# Mutating a nanobody against a bacterial DUF86 domain-containing protein

Target, a bacterial DUF86 domain-containing protein: MSQRDDLVYIRHMIDTANKAIDFVAGLSREDFDNNEQLRLAITHLLQIIGEAARRVSLEFRDTHPEIPWKAIVGMRSKVVHDYLNVDEDVVWNTVKNDLSPLVLELEKLLLKF

Starting nanobody, numbered sequentially along its chain: QVQLQESGGGLVQPGGSLRLSCAASGFTFSDYAMSWVRQAPGEGREWVSAIYWDGSNTYYADSVKGRFTIARDNVKNTLYLLMDSLKSDDTAVYYCARSKYVILPNERTVIWGQGTQVTVSS

Modelled complex:
Amino acid sequence: MSQRDDLVYIRHMIDTANKAIDFVAGLSREDFDNNEQLRLAITHLLQIIGEAARRVSLEFRDTHPEIPWKAIVGMRSKVVHDYLNVDEDVVWNTVKNDLSPLVLELEKLLLKF
Amino acid sequence: QVQLQESGGGLVQPGGSLRLSCAASGFTFSDYAMSWVRQAPGEGREWVSAIYWDGSNTYYADSVKGRFTIARDNVKNTLYLLMDSLKSDDTAVYYCARSKYVILPNERTVIWGQGTQVTVSS
Repeated sequence: MSQRDDLVYIRHMIDTANKAIDFVAGLSREDFDNNEQLRLAITHLLQIIGEAARRVSLEFRDTHPEIPWKAIVGMRSKVVHDYLNVDEDVVWNTVKNDLSPLVLELEKLLLKF
Repeated sequence: QVQLQESGGGLVQPGGSLRLSCAASGFTFSDYAMSWVRQAPGEGREWVSAIYWDGSNTYYADSVKGRFTIARDNVKNTLYLLMDSLKSDDTAVYYCARSKYVILPNERTVIWGQGTQVTVSS
């Protein structure tokens, strides 16, 4: 993996996270609970973020420990209990609480290049 | 310096209740998500609950849902865990943890307290 490839995956993580944030902007937990199509879409976007993180080289990840790489790479296991069951609390709290600080940290990281 | 000091642990019978407290100092408490993490003897750490910086969202592990309540007081810089219907499986050292994340904790940058022992035995 080259450093240039790593930065592309970082940008994919940022863009995908911002899309998920935008999809839930202004919504309550009740709105989220009542919209299966939204829940499936957000769950998919979270898994894409995890896959992009998995593609970032281990060397790059080790040199930027401020990013929660292990947790992000494990996103699929967090958002889906069994292969059929979405963990709605995890999905909601990830998008409402964790994606914004993650985007901020990823953007700070990119400023160094 | 960042400090987290837990209190309120102790010995309790099954079915009993305890309230844990965590006094925070050395940082702007209201800027951070806070978590309770427990570790039973010979086991790894389990993230049992977390609360967003303003208290607006909470998370509970399945093992404690309906029995534990997390709360925070941003005026007193204190995190709480109200534990009801305690079981022997809840026996552990309970740690207060500061994190930027509720679901995606970064173990390498988390600030940990000293821990308080909770023992549930008949």

Every structure and every effect on binding described here is predicted by computer, not measured.

## Trial 1: R108K

True or false: with R108K in CDR3, the binder no longer binds as well as the starting design? False; it is predicted to bind about as well.

The binder's R108 rests against target P65, while lysine keeps the positive charge but only grazes that proline. Close contact here therefore seems to matter little. The starting design remains the current lead.

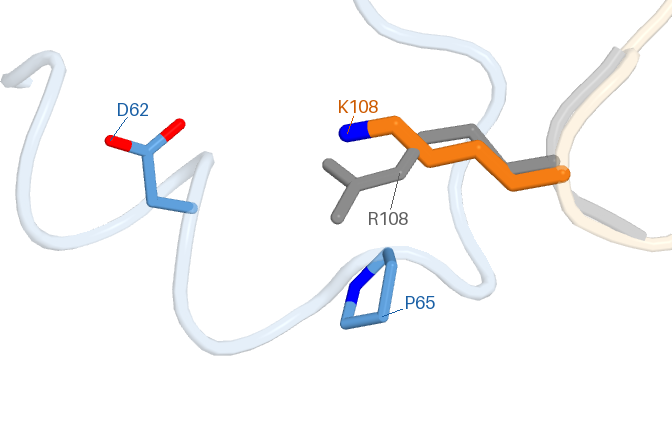
R108K beside target D62 and P65, with the old side chain in gray, the new one in orange and target residues in blue. Here and below, any dashes link polar atoms that lie close in one sampled model; the text goes by what most predictions agree on, which may be fewer bonds.

## Trial 2: P105N

Does P105N in CDR3 hurt binding? No, predicted binding is essentially unchanged.

The binder's P105 only brushes target P68 and A71, and asparagine brushes just A71. Nearby, binder L104 loses contact with target K78, and binder N106 loses its hydrogen bond to the backbone of target P65. The loop appears to tolerate these shifts, but the mutation is not kept.

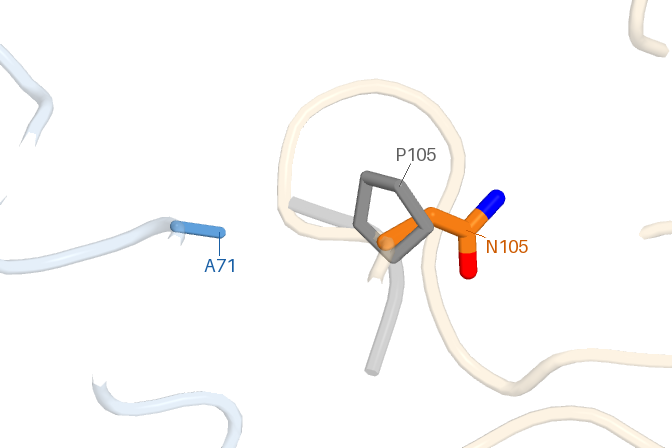
P105N beside target A71.

## Trial 3: Y101K

Would Y101K in CDR3 count as an affinity-maturing change? No, it sharply erodes predicted affinity.

The binder's Y101 lies against target P68, D98, P101 and L102, a largely nonpolar patch. With lysine, the binder can no longer be placed on the target with confidence. A flexible, charged chain is probably a poor substitute for a flat ring against proline and leucine. Tyrosine stays.

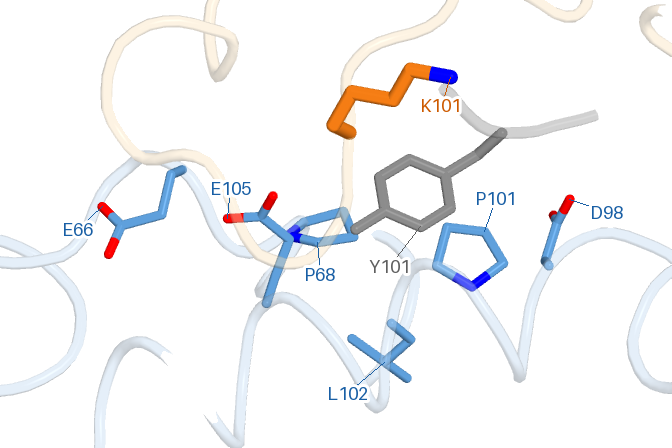
Y101K, overlaid on the earlier design's pose, with target E66, P68, D98, P101, L102 and E105.

## Trial 4: Y52S

True or false: with Y52S in CDR2, the binder no longer binds as well as the current lead? False; it is now predicted to bind better.

The binder's Y52 presses against target N97, which serine hardly reaches. Elsewhere, binder Y59 gains contact with target V90 and binder K100 with target P101, although binder D62 moves near the similarly charged target D87. Removing the bulky ring may let the surrounding surface settle more comfortably. Y52S is carried forward in the current lead.

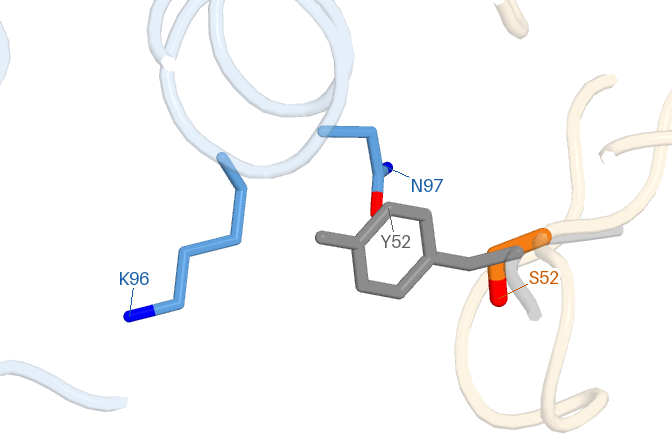
Y52S beside target K96 and N97.

## Trial 5: T58Y

Does T58Y in CDR2 hurt binding? No, modelled binding stays about the same.

The binder's T58 makes a backbone hydrogen bond to target N93, and tyrosine preserves it. Because the bond uses the main chain, the choice of side chain probably matters little. The current lead keeps threonine.

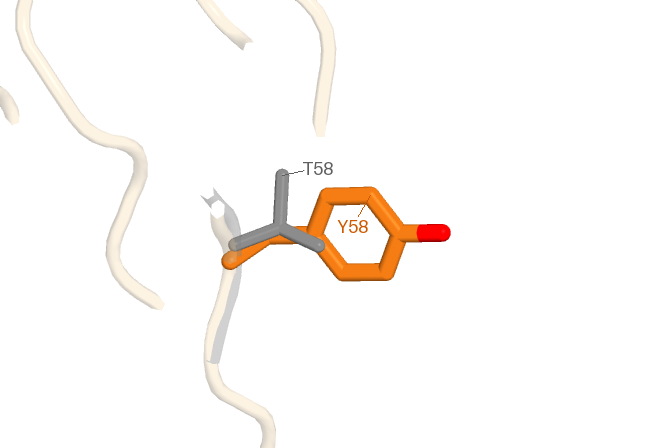
T58Y, with no target residue close enough to be drawn.

## Trial 6: S52N

Would S52N in CDR2 be an affinity-maturing change? No, predicted affinity stays flat.

Where the binder's S52 only skims target N97, asparagine forms a hydrogen bond to it. Meanwhile, binder T58 loses its backbone hydrogen bond to target N93, so the gain and loss may cancel. Either compact polar side chain seems acceptable here, and serine stays.

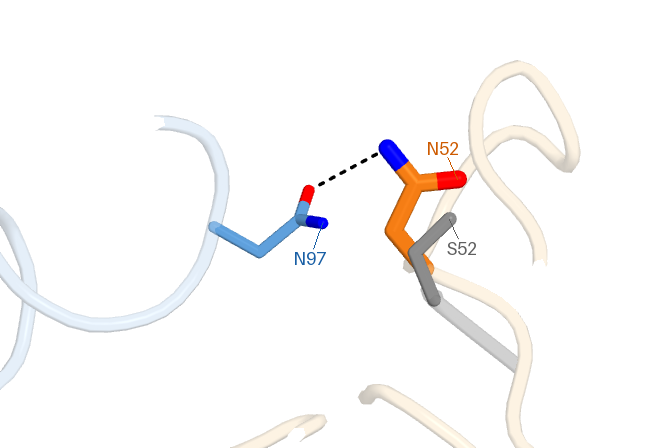
S52N beside target N97.

## Trial 7: Y101L

True or false: with Y101L in CDR3, the binder falls short of the current lead? True; it is predicted to bind far less well.

The binder's tyrosine covers target P68, D98, P101 and L102, whereas the leucine variant yields no reliable arrangement of the complex. Leucine is nonpolar but branched and smaller, which suggests that hydrophobicity alone does not satisfy this patch. The mutation is dropped.

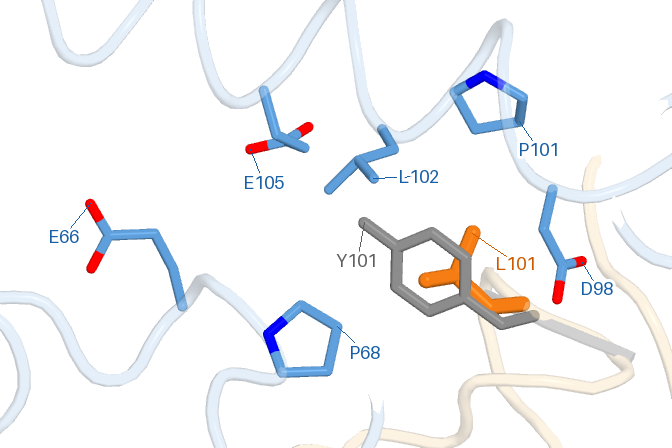
Y101L with target E66, P68, D98, P101, L102 and E105.

## Trial 8: N57S

Does N57S in CDR2 hurt binding? No, it is predicted to help.

The binder's N57 both leans on target N97 and hydrogen-bonds to it. Serine keeps a hydrogen bond while giving up the close packing. Its short side chain may supply the polar partner with less crowding, though no new contact accounts for the gain. N57S joins Y52S in the current lead.

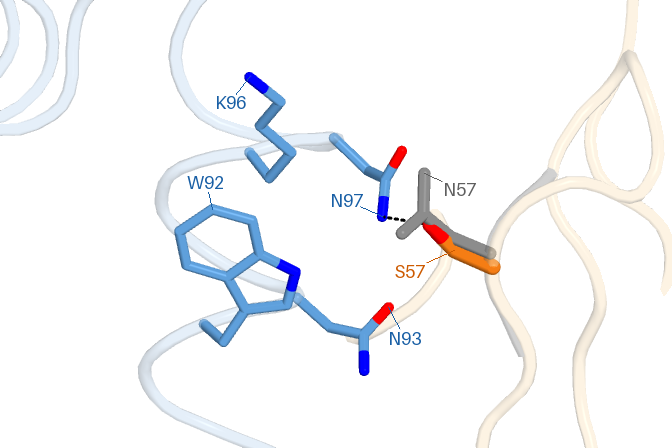
N57S beside target W92, N93, K96 and N97.

## Trial 9: Y59F

Would Y59F in CDR2 mature the binder's affinity? No, computed affinity is about level.

The binder's Y59 sits against target V90, and phenylalanine does the same. The mutation removes only the hydroxyl group, so the ring appears to be the part that serves this nonpolar contact. Tyrosine is retained.

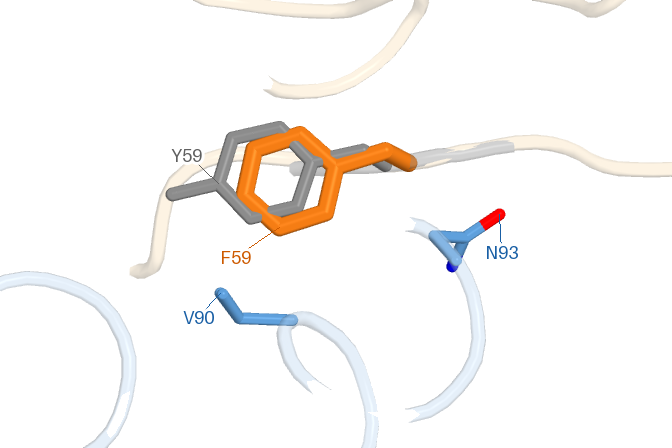
Y59F beside target V90 and N93.

## Trial 10: W53K

True or false: with W53K in CDR2, the binder no longer binds as well as the current lead? False; predicted binding improves.

Neither tryptophan nor lysine at binder position 53 makes a lasting contact with the target. The only change seen elsewhere is that binder I103 loses contact with target T94, so the contacts do not explain the improvement. The current lead now carries Y52S, W53K and N57S.

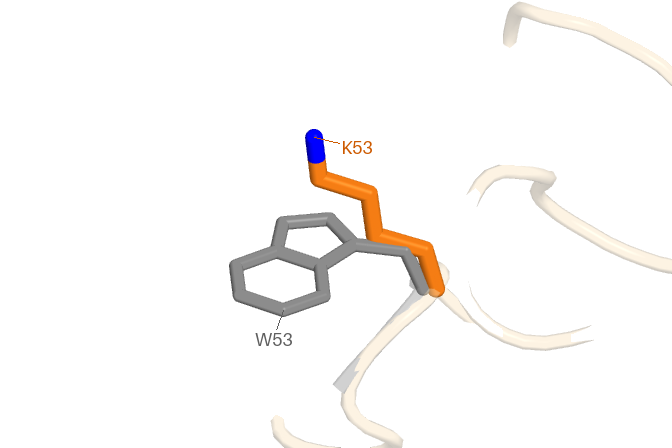
W53K, with no target residue near enough to be shown.

## Trial 11: S52Y

Does S52Y, which restores the original CDR2 residue, hurt binding? Yes, it weakens predicted binding.

Tyrosine again presses on target N97, which the binder's serine scarcely touches. Binder V102 shifts its packing from target N97 to N93, and binder L104 loses contact with target K78. The ring may be displacing CDR3 from a better fit, in keeping with the preference for serine in trial 4. Serine stays.

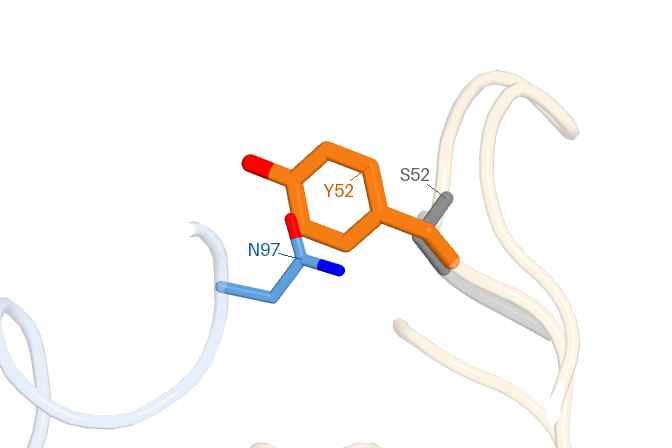
S52Y beside target N97.

## Trial 12: Y59R

Would Y59R in CDR2 count as an affinity-maturing change? No, it erodes predicted affinity.

Arginine gives up the contact between binder Y59 and target V90. Instead it forms a salt bridge with target D89 and lies against target N93, while binder I103 regains contact with target T94. Charged groups pay a price for leaving water, so the salt bridge may be worth less than a ring against valine. The mutation is not kept.

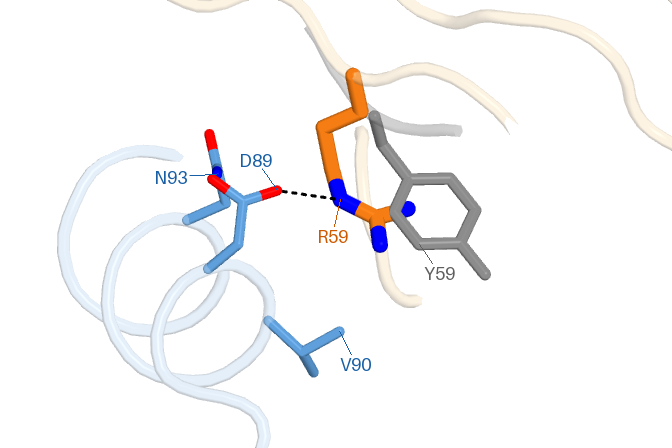
Y59R beside target D89, V90 and N93.

## Trial 13: V102A

True or false: with V102A in CDR3, the binder binds less well than the current lead? True; the predicted loss is large.

Alanine keeps the backbone hydrogen bond from binder position 102 to target D98 but loses valine's contact with target N97. Binder I103 also parts from target V90, and binder L104 loses target K78 while gaining P68. Valine's branched side chain probably helps seat this whole stretch of the loop, and it stays in the current lead.

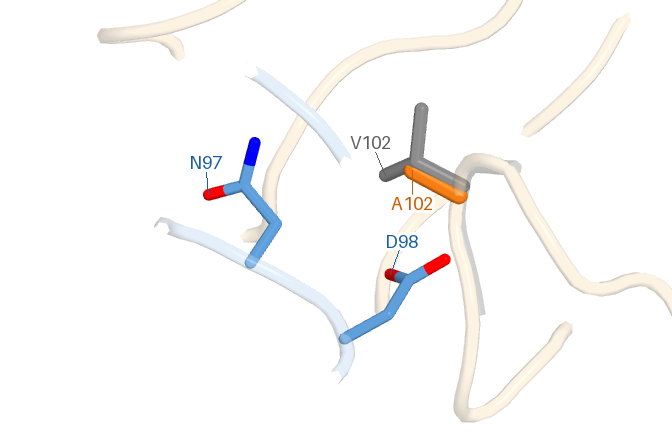
V102A beside target N97 and D98.

## Trial 14: S52L

Does S52L in CDR2 hurt binding? Yes, it is predicted to hurt badly.

Leucine turns the binder's faint contact with target N97 into a close one, and binder S57 loses its hydrogen bond to that residue. New contacts of binder I103 with target T94 and binder L104 with target I72 do not compensate. Since serine and asparagine are tolerated while tyrosine and leucine do worse, bulky, largely nonpolar groups seem ill suited beside the amide of target N97. Serine is retained.

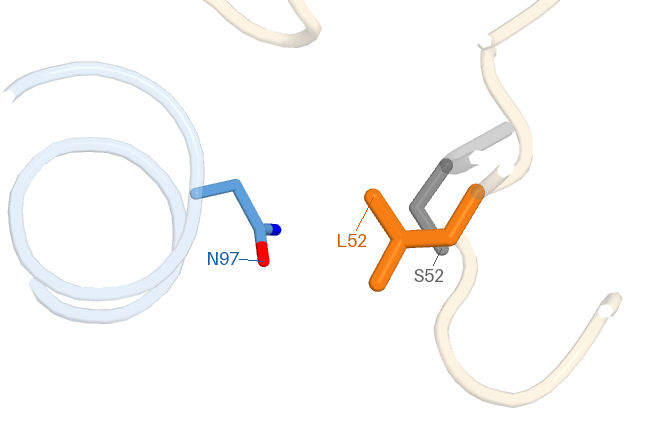
S52L beside target N97.

## Trial 15: Y101N

Would Y101N in CDR3 be an affinity-maturing change? No, computed affinity falls steeply.

Without the binder's tyrosine against target P68, D98, P101 and L102, the prediction finds no dependable binding position. Asparagine is probably too small and polar to cover that surface. The current lead is unchanged.

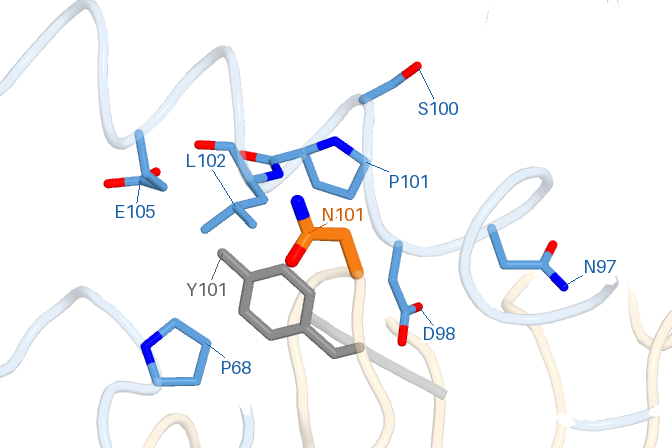
Y101N, overlaid on the earlier design's pose, with target P68, N97, D98, S100, P101, L102 and E105.

## Trial 16: Y101F

True or false: with Y101F in CDR3, the binder no longer binds as well as the current lead? False; it is expected to bind about equally well.

Phenylalanine preserves tyrosine's contacts with target P68, D98, P101 and L102, and binder L104 also reaches target P68. Set against the large losses with lysine, leucine and asparagine, this suggests that the aromatic ring matters and its hydroxyl is dispensable. With no clear gain, tyrosine stays.

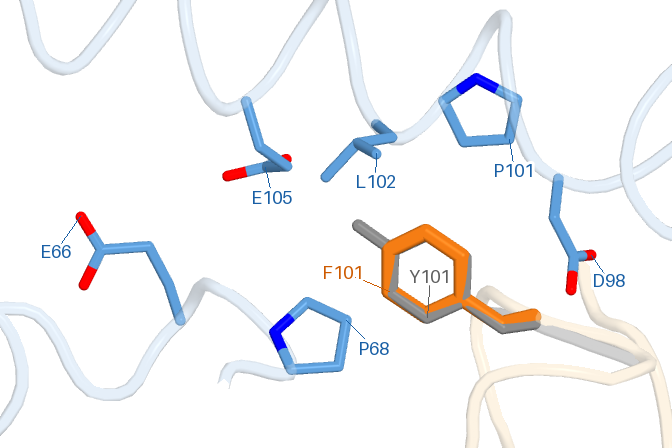
Y101F with target E66, P68, D98, P101, L102 and E105.

## Trial 17: L104R

Does L104R in CDR3 hurt binding? Yes, predicted binding suffers greatly.

The binder's L104 nestles among target A71, M75, K78 and D98 and makes a backbone hydrogen bond to that aspartate. The arginine variant has no trustworthy modelled position. A long, charged side chain probably fits poorly against the nonpolar alanine and methionine, and target K78 may repel it. Leucine stays.

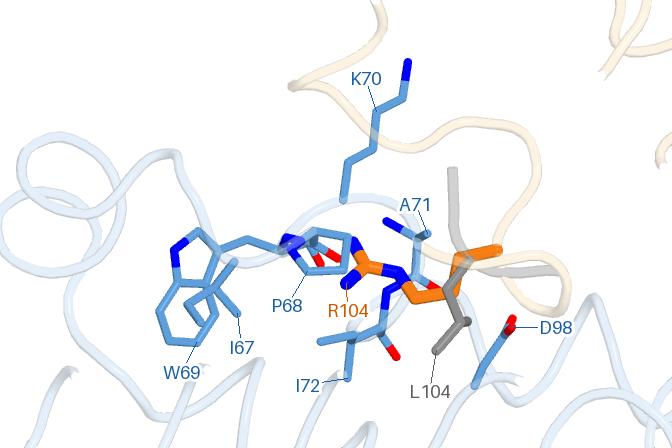
L104R, overlaid on the earlier design's pose, with target I67, P68, W69, K70, A71, I72 and D98.

## The final design

The best design overall carries Y52S, W53K and N57S, all in CDR2. It is predicted to bind far better than the starting nanobody, and its interface is modelled with confidence.

Final sequence: QVQLQESGGGLVQPGGSLRLSCAASGFTFSDYAMSWVRQAPGEGREWVSAISKDGSSTYYADSVKGRFTIARDNVKNTLYLLMDSLKSDDTAVYYCARSKYVILPNERTVIWGQGTQVTVSS

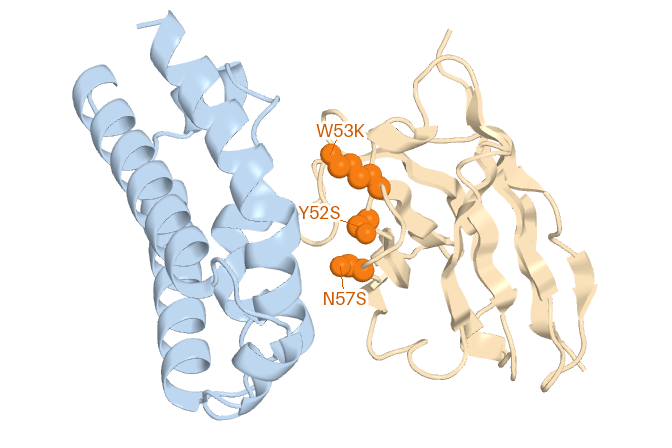
The whole final complex, with the target in pale blue, the binder in pale orange and the side chains changed by Y52S, W53K and N57S as orange spheres.

## What this target wants from a binder

The predictions favor an interface built on binder positions 101 to 104 in CDR3. Position 101 needs an aromatic ring, tyrosine or phenylalanine, against target P68, D98, P101 and L102. Binder V102, I103 and L104 combine nonpolar side-chain contacts with backbone hydrogen bonds to target D98. Alongside them, binder K100 forms a salt bridge with target E105, and binder N106 hydrogen-bonds to the backbone of target P65 and E66. The importance of binder K100, I103 and N106 is untested.

In CDR2, the predictions favor compact polar side chains near target N97: serine or asparagine at binder position 52, and serine at 57. They also favor an aromatic ring at binder position 59 against target V90, and lysine over tryptophan at 53, for reasons the contacts do not reveal. The mutations tried at binder positions 58, 105 and 108 make little difference.

The binder changes to avoid, according to the predictions, are removing the ring at 101, shrinking 102 to alanine, putting arginine at 104 or 59, and placing leucine or tyrosine at 52.